# Changing a minibinder against CcmA, side chain by side chain

The starting design was a 92-residue minibinder that lay edge to edge with a strand of CcmA, a bacterial protein involved in determining cell shape.

Target sequence: MGKDDFNAFLGKGTHYEGKLVFQGTVRLDGSFNGEIDSQGTLVVGQDAEVKGNISVEQLMVSGKIEGEVKVANRAVFYKGAQFLGNLETSVLVVEEGAKIHGQVSMKTGGKIESPETM

Starting binder sequence: GEREETFTVKLKNGRYAKYKIKLKVFDVKEINDDYLRLRVIMTWYREDENEPAVAYLYMYVRKSDLSGNFDPDNVEKEIVEMVVEEFKRFRQ

Backbone model:
Amino acid sequence: MGKDDFNAFLGKGTHYEGKLVFQGTVRLDGSFNGEIDSQGTLVVGQDAEVKGNISVEQLMVSGKIEGEVKVANRAVFYKGAQFLGNLETSVLVVEEGAKIHGQVSMKTGGKIESPETM
Amino acid sequence: GEREETFTVKLKNGRYAKYKIKLKVFDVKEINDDYLRLRVIMTWYREDENEPAVAYLYMYVRKSDLSGNFDPDNVEKEIVEMVVEEFKRFRQ
């Protein structure tokens, strides 16, 4: 699933508070505080700042996330991405220049992949 | 009420995709001189998918981005227009 292939968009310049529930793929470019719950993919854009609890199947991050994040399958942190908090995932890909602070828990059988194998 | 808008976006690969958004504004509150807080449900659909995205949100929007008529029905119309236009600009 590419970053361009999404079925919903929460744009920048607006602050959102609440709950986002979806299947498929959502791109979030604004600031968000609350809960995100999906069996799909969340794309966090370069200018986005997300706080709270996130539960998704796949996560692609270029912006900032702070909080409790559970990713059932794959989390990718691109160059410039910042994370603060607790992350649980089966696969973790971290590009050079991404910053992850806090705890990372790998599910049983999980692995960490180099950005170049993406 | 609830507003619904169907629109088409030209993707970066040159193809067109059809989307639908449903949006309902339950409440409009002036929180200061510059901002409104909206209580909103948004639902997005993509034409060839049956997996909607649903958001239960407070949205904080600038008063200057709106016409000044803060009746929920009018705000609903203006927010739908704003969301659709921002989505189209992103895809350009």

Nothing here was measured in a laboratory: both the structures and the effects on binding are a model's predictions.

The binder's fourth strand ran antiparallel to the target strand, with binder Val54, Tyr56, Tyr58 and Tyr60 making backbone hydrogen bonds to target Val21, Lys19, Glu17 and His15, respectively. Between them, binder Leu57 and Met59 rested against target Tyr16. Binder Trp44, in the third strand, covered target Ala8 and Leu10, while the binder's helix brought Phe87 and Phe90 against target Phe6 and Phe9.

Each trial was compared with the baseline, meaning the best design up to that point.

## Trial 1: Tryptophan in place of Leu57, methionine in place of Phe90

With tryptophan in place of Leu57 and methionine in place of Phe90, the binder was predicted to bind worse. On the fourth strand, leucine had touched target Tyr16, and the larger tryptophan also reached Leu10, Leu20 and Phe32. In the helix, methionine kept target Phe9 but gave up Phe6 and Arg27. Crowding by the tryptophan or loss of helix packing could have been responsible, but the pair cannot be separated. Both were dropped.

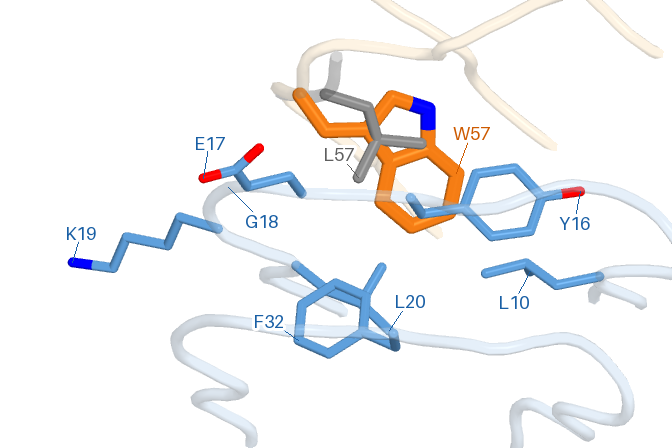
Tryptophan (orange) in place of binder Leu57 (gray), with target residues in blue, including Leu10, Tyr16, Leu20 and Phe32. Each close-up shows one of several predicted models, with close polar atoms joined by dashes; some don't hold up in repeat predictions, and the text doesn't count them.

## Trial 2: Serine in place of Lys12, tyrosine in place of Arg91

The modelled interaction got stronger with serine in place of Lys12 and tyrosine in place of Arg91. The lysine, in a binder loop, had only grazed target Asp4, whereas serine hydrogen-bonded to it through both backbone and side chain. In the helix, arginine had bonded to the backbone of target Asp4 and touched Phe6; tyrosine lay against Asp4 instead. This trial alone could not divide the credit. Both changes entered the baseline.

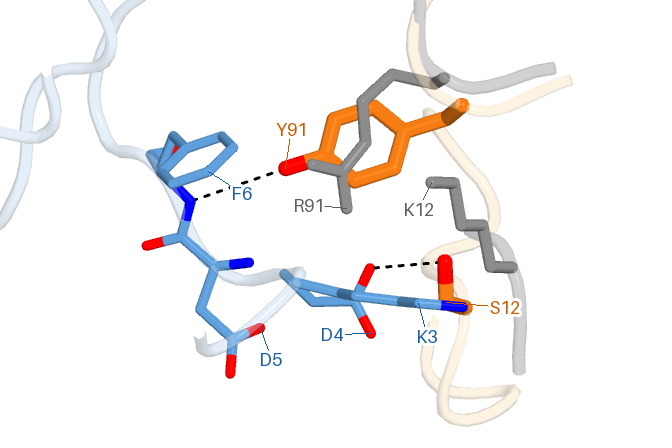
Serine in place of binder Lys12 and tyrosine in place of Arg91, with target Lys3 through Phe6.

## Trial 3: Aspartate in place of Arg46

Aspartate in place of Arg46 left the prediction about level. The third-strand arginine had formed a salt bridge with target Asp5, while the short aspartate scarcely reached Asn7. Binder Tyr19 also lost its hold on target Phe6 and Asn7, but the helix gained packing against target Phe6 and Phe9, which may have compensated. Arg46 stayed.

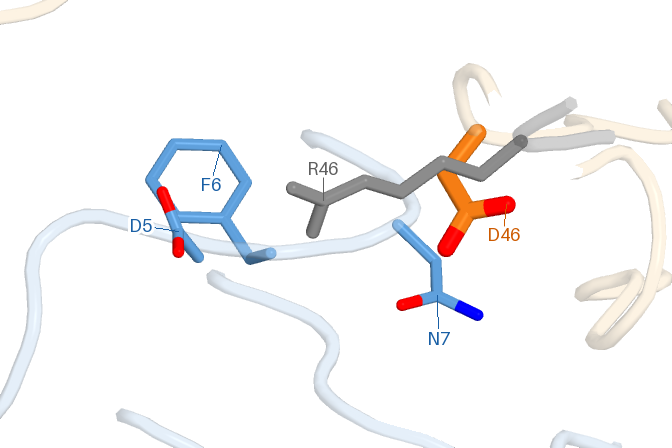
Aspartate in place of binder Arg46, with target Asp5, Phe6 and Asn7.

## Trial 4: Histidine in place of Arg15

Predicted binding was much the same with histidine in place of Arg15. Neither side chain made lasting contact with the target from this second-strand position, which probably explains the indifference. The change was not kept.

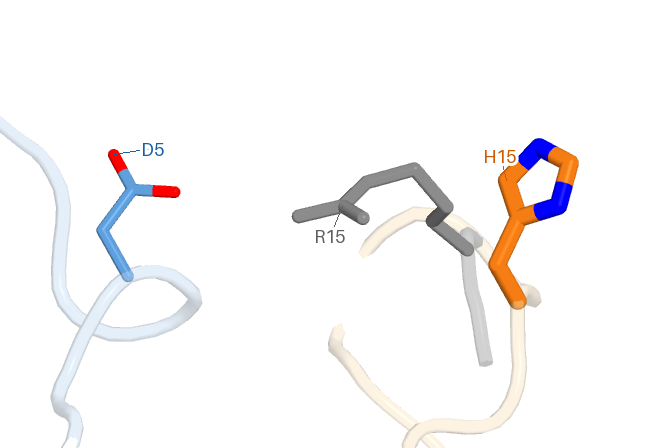
Histidine in place of binder Arg15, with target Asp5.

## Trial 5: Arginine in place of Tyr91

Arginine in place of Tyr91, restoring the original helix residue, came out behind in the prediction. Tyrosine had simply leaned on target Asp4; arginine did so too, adding a salt bridge and a hydrogen bond to its backbone. These contacts do not explain the loss. Because binder Ser12 remained, however, the comparison showed that the tyrosine itself contributed, and it was retained.

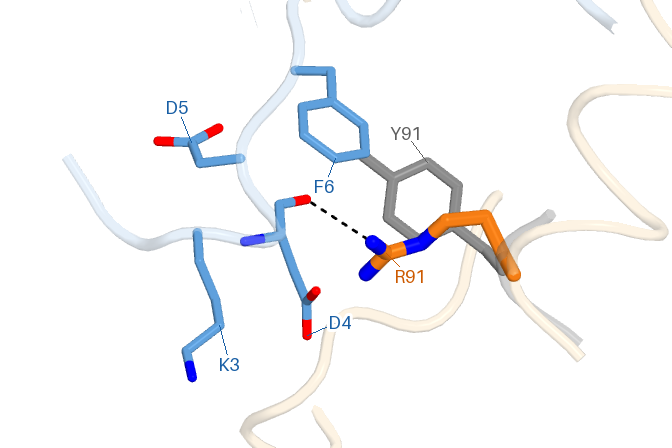
Arginine in place of binder Tyr91, with target Lys3 through Phe6.

## Trial 6: Arginine in place of Glu51

With arginine in place of Glu51, the modelled interaction held steady. Both fourth-strand side chains lay against target Gln23. That neighbour is uncharged, which may be why reversing the charge mattered so little. The baseline kept its glutamate.

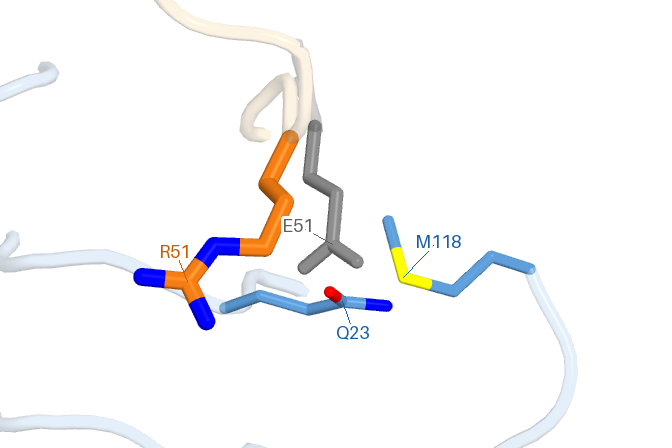
Arginine in place of binder Glu51, with target Gln23 and Met118.

## Trial 7: Arginine in place of Ala55

The design with arginine in place of Ala55 was expected to be a far weaker binder. Alanine had sat within the pairing strand, just brushing target Lys19 and Leu20. Arginine instead formed a salt bridge with target Glu95, and the whole binder adopted a different pose. A long, charged side chain probably could not fit where the methyl group had been. The change was discarded.

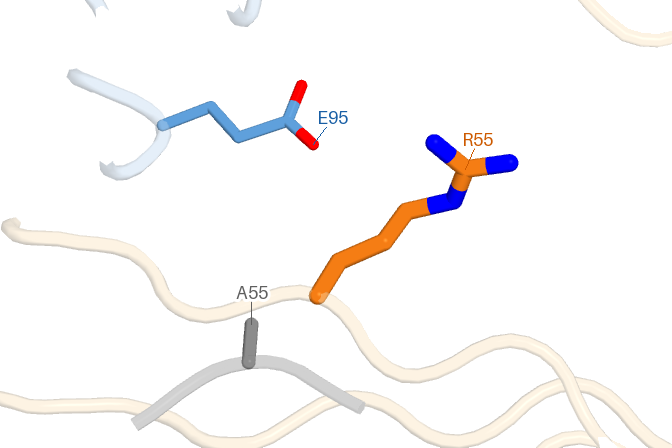
Arginine in place of binder Ala55, with target Glu95 and the old binder laid onto the new pose.

## Trial 8: Phenylalanine in place of Tyr58

Phenylalanine in place of Tyr58 made no appreciable difference to the prediction. Removing the hydroxyl preserved this fourth-strand residue's hydrogen bonding with target Glu17, which ran from backbone to backbone. Tyrosine stayed.

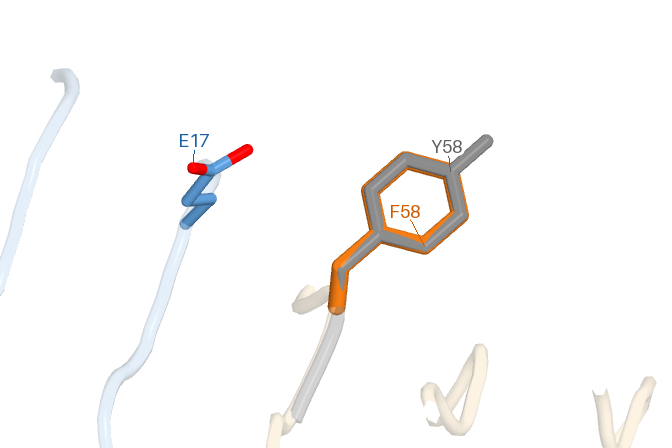
Phenylalanine in place of binder Tyr58, with target Glu17.

## Trial 9: Tryptophan in place of Tyr58

With tryptophan in place of Tyr58, the design was predicted to bind about as well as before. Backbone pairing with target Glu17 persisted, and the larger ring found no additional partner. The baseline was unchanged.

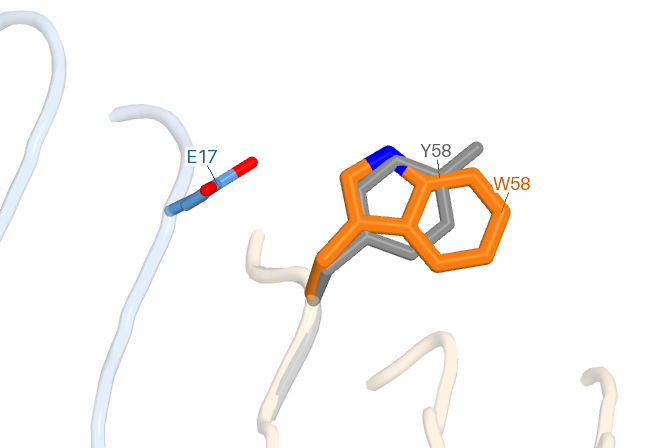
Tryptophan in place of binder Tyr58, with target Glu17.

## Trial 10: Glutamate in place of Pro52

Glutamate in place of Pro52 came out ahead in the prediction. Near the start of the fourth strand, proline had only skimmed target Val21, Phe22 and Gln23. Glutamate used its backbone to hydrogen-bond with Gln23, extending the strand pairing. Proline has no amide hydrogen to donate, so the gain plausibly owed more to freeing the backbone than to adding a charge. Glu52 joined the baseline.

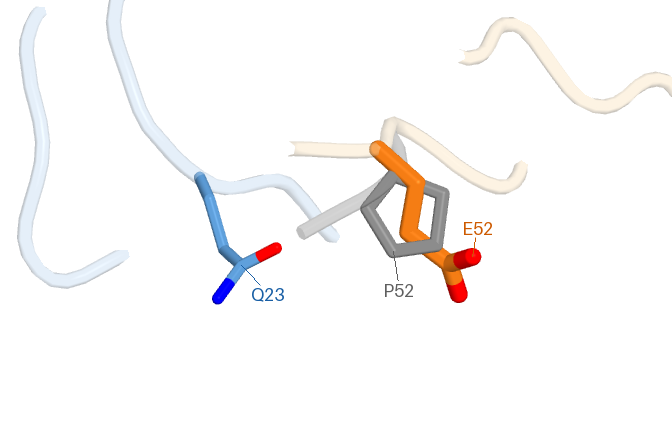
Glutamate in place of binder Pro52, with target Gln23.

## Trial 11: Alanine in place of Phe90

Alanine in place of Phe90 made the modelled interaction stronger. The helix phenylalanine had touched target Phe6 and Arg27, whereas alanine touched Phe6 and Phe9. Binder Phe87 and Tyr91 also gained contact with target Phe6, and binder Leu57 reached target Phe32. Removing the bulky ring may have let the helix settle more closely, something the longer methionine of trial 1 need not have allowed. Ala90 was carried forward.

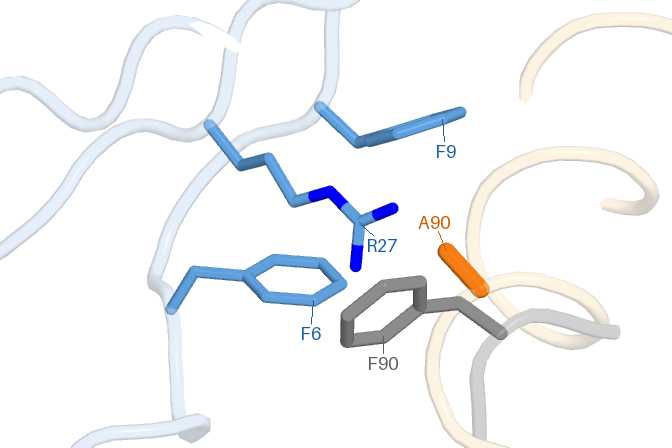
Alanine in place of binder Phe90, with target Phe6, Phe9 and Arg27.

## Trial 12: Glutamine in place of Trp44

The prediction hardly moved with glutamine in place of Trp44. From the third strand, tryptophan had covered target Ala8 and Leu10. Glutamine kept Ala8, lost Leu10 and hydrogen-bonded to the backbone of target Phe9, apparently an even trade of nonpolar for polar contact. Trp44 remained.

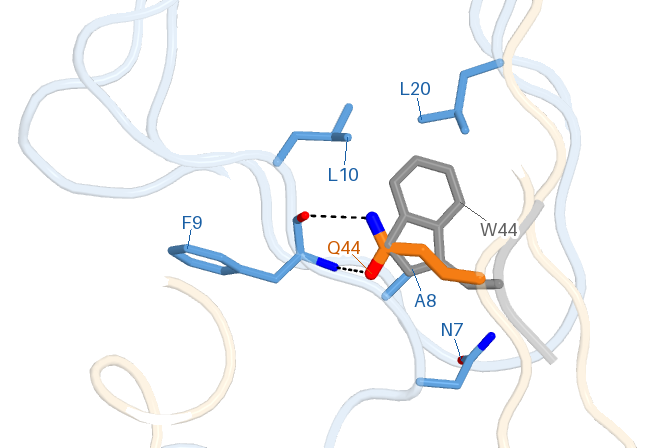
Glutamine in place of binder Trp44, with target Asn7 through Leu10 and Leu20.

## Trial 13: Lysine in place of Glu51, alanine in place of Tyr60

With lysine in place of Glu51 and alanine in place of Tyr60, the design was predicted to bind far worse. At one end of the fourth strand, lysine lost glutamate's hydrogen bond to target Asn7 but lay against Asn7, Gln23 and Gly24. At the other, alanine kept the backbone pairing with target His15 but lost the ring's packing against His15 and Glu17, along with a hydrogen bond to Glu17.

Since position 51 had tolerated a positive charge in trial 6, losing the tyrosine is the likelier cause, although neither change was tried alone. Both were dropped.

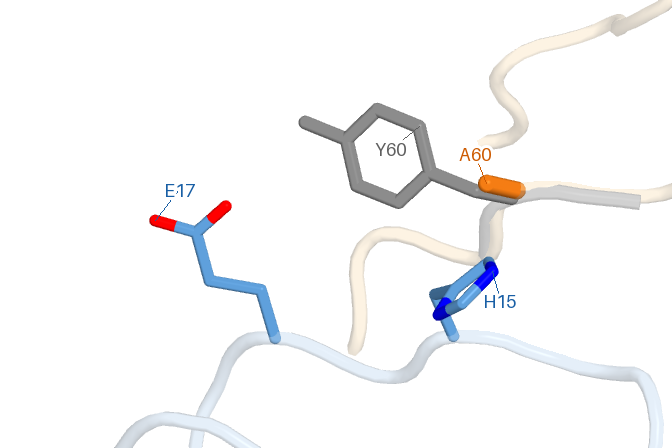
Alanine in place of binder Tyr60, with target His15 and Glu17.

## Trial 14: Lysine in place of Tyr58

Lysine in place of Tyr58 finished about even with the baseline in the prediction. Even without a ring, the residue paired with the backbone of target Glu17, and no salt bridge appeared. This position seemed to contribute chiefly its main chain. The change was not adopted.

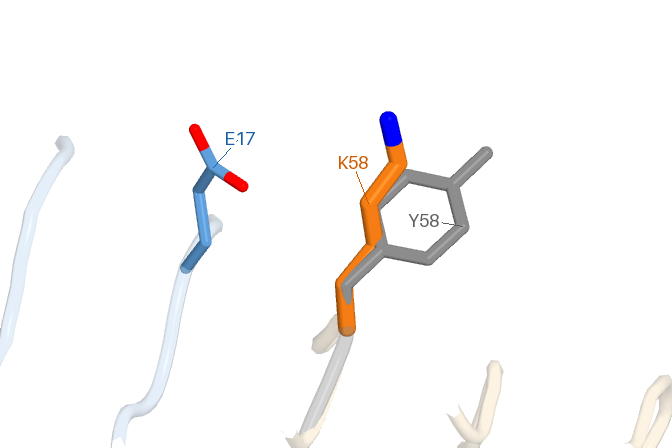
Lysine in place of binder Tyr58, with target Glu17.

## Trial 15: Leucine in place of Glu51

Expected binding was essentially unchanged by leucine in place of Glu51. Leucine could not keep the hydrogen bond to target Asn7, but it nestled against Asn7 and Gly24 as well as Gln23, perhaps making up the difference. Glutamate stayed.

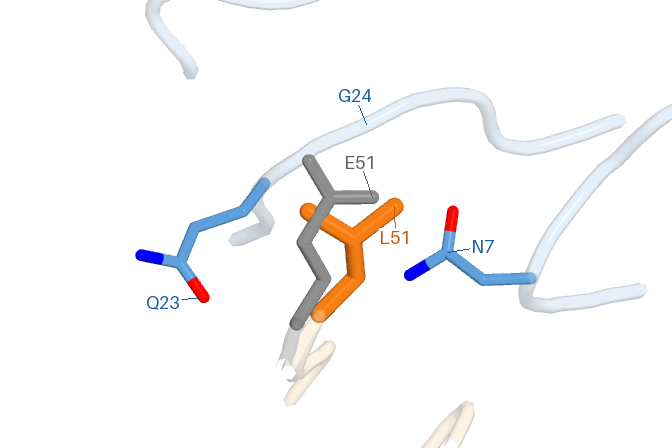
Leucine in place of binder Glu51, with target Asn7, Gln23 and Gly24.

## Trial 16: Tyrosine in place of Leu11

The modelled interaction got much weaker with tyrosine in place of Leu11. Both first-strand residues touched target Asp5, but the neighbouring binder Ser12 lost its hydrogen bonds to that aspartate, and binder Ala55 lost contact with target Leu20. A new salt bridge from binder Arg46 to Asp5 did not offset the decline. The larger ring may have disturbed the fit between the binder's loop and the target. Leu11 was kept.

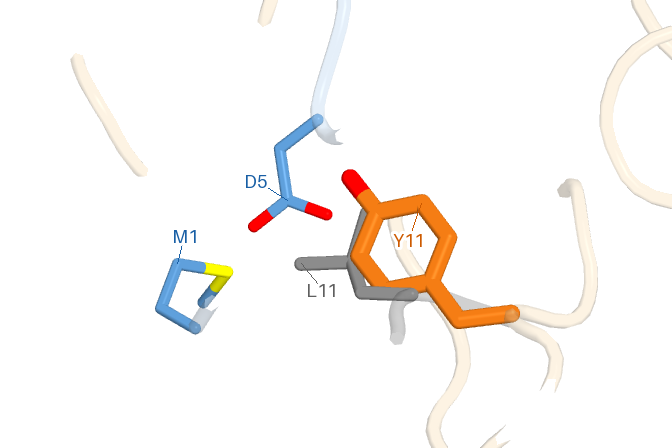
Tyrosine in place of binder Leu11, with target Met1 and Asp5.

## The final design

The best design was the baseline reached in trial 11, with serine in place of Lys12, glutamate in place of Pro52, alanine in place of Phe90 and tyrosine in place of Arg91. It was expected to be a far stronger binder than the starting design, and its interface was predicted with confidence.

Final binder sequence: GEREETFTVKLSNGRYAKYKIKLKVFDVKEINDDYLRLRVIMTWYREDENEEAVAYLYMYVRKSDLSGNFDPDNVEKEIVEMVVEEFKRAYQ

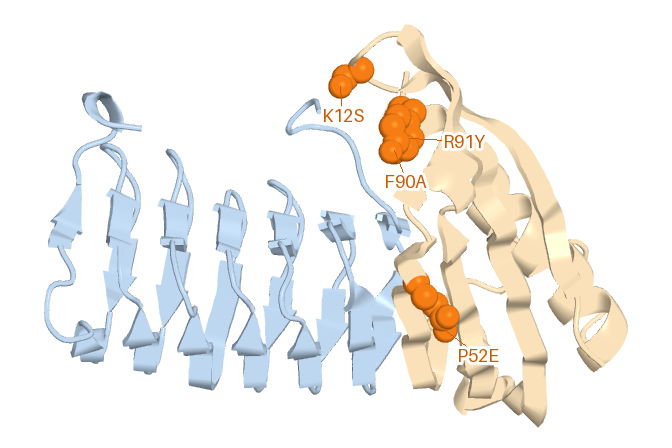
The whole final complex, with the target pale blue, the binder pale orange and the side chains that differ from the start as orange spheres.

## What this target wants from a binder

The predictions favored a binder strand paired along the target's edge from His15 to Gln23, with a backbone at binder position 52 free to hydrogen-bond, as glutamate's was. On that strand, the best design had a small Ala55 against target Leu20, nonpolar Leu57 and Met59 against target Tyr16, and Tyr60 across target His15 and Glu17. Binder positions 51 and 58 tolerated quite different side chains, and position 44 accepted glutamine as well as tryptophan.

Around target Asp5, Phe6 and Phe9, the predictions favored a helix with a small residue at position 90 and tyrosine at 91, alongside the aromatic Phe87. They also favored leucine at binder position 11, next to a Ser12 hydrogen-bonded to target Asp5.

They argued against arginine at binder position 55 and tyrosine at 11 most strongly, and also against proline at 52, phenylalanine at 90 and arginine at 91. Enlarging Leu57 or stripping the ring from Tyr60 also looked risky, though each was tried only alongside another change.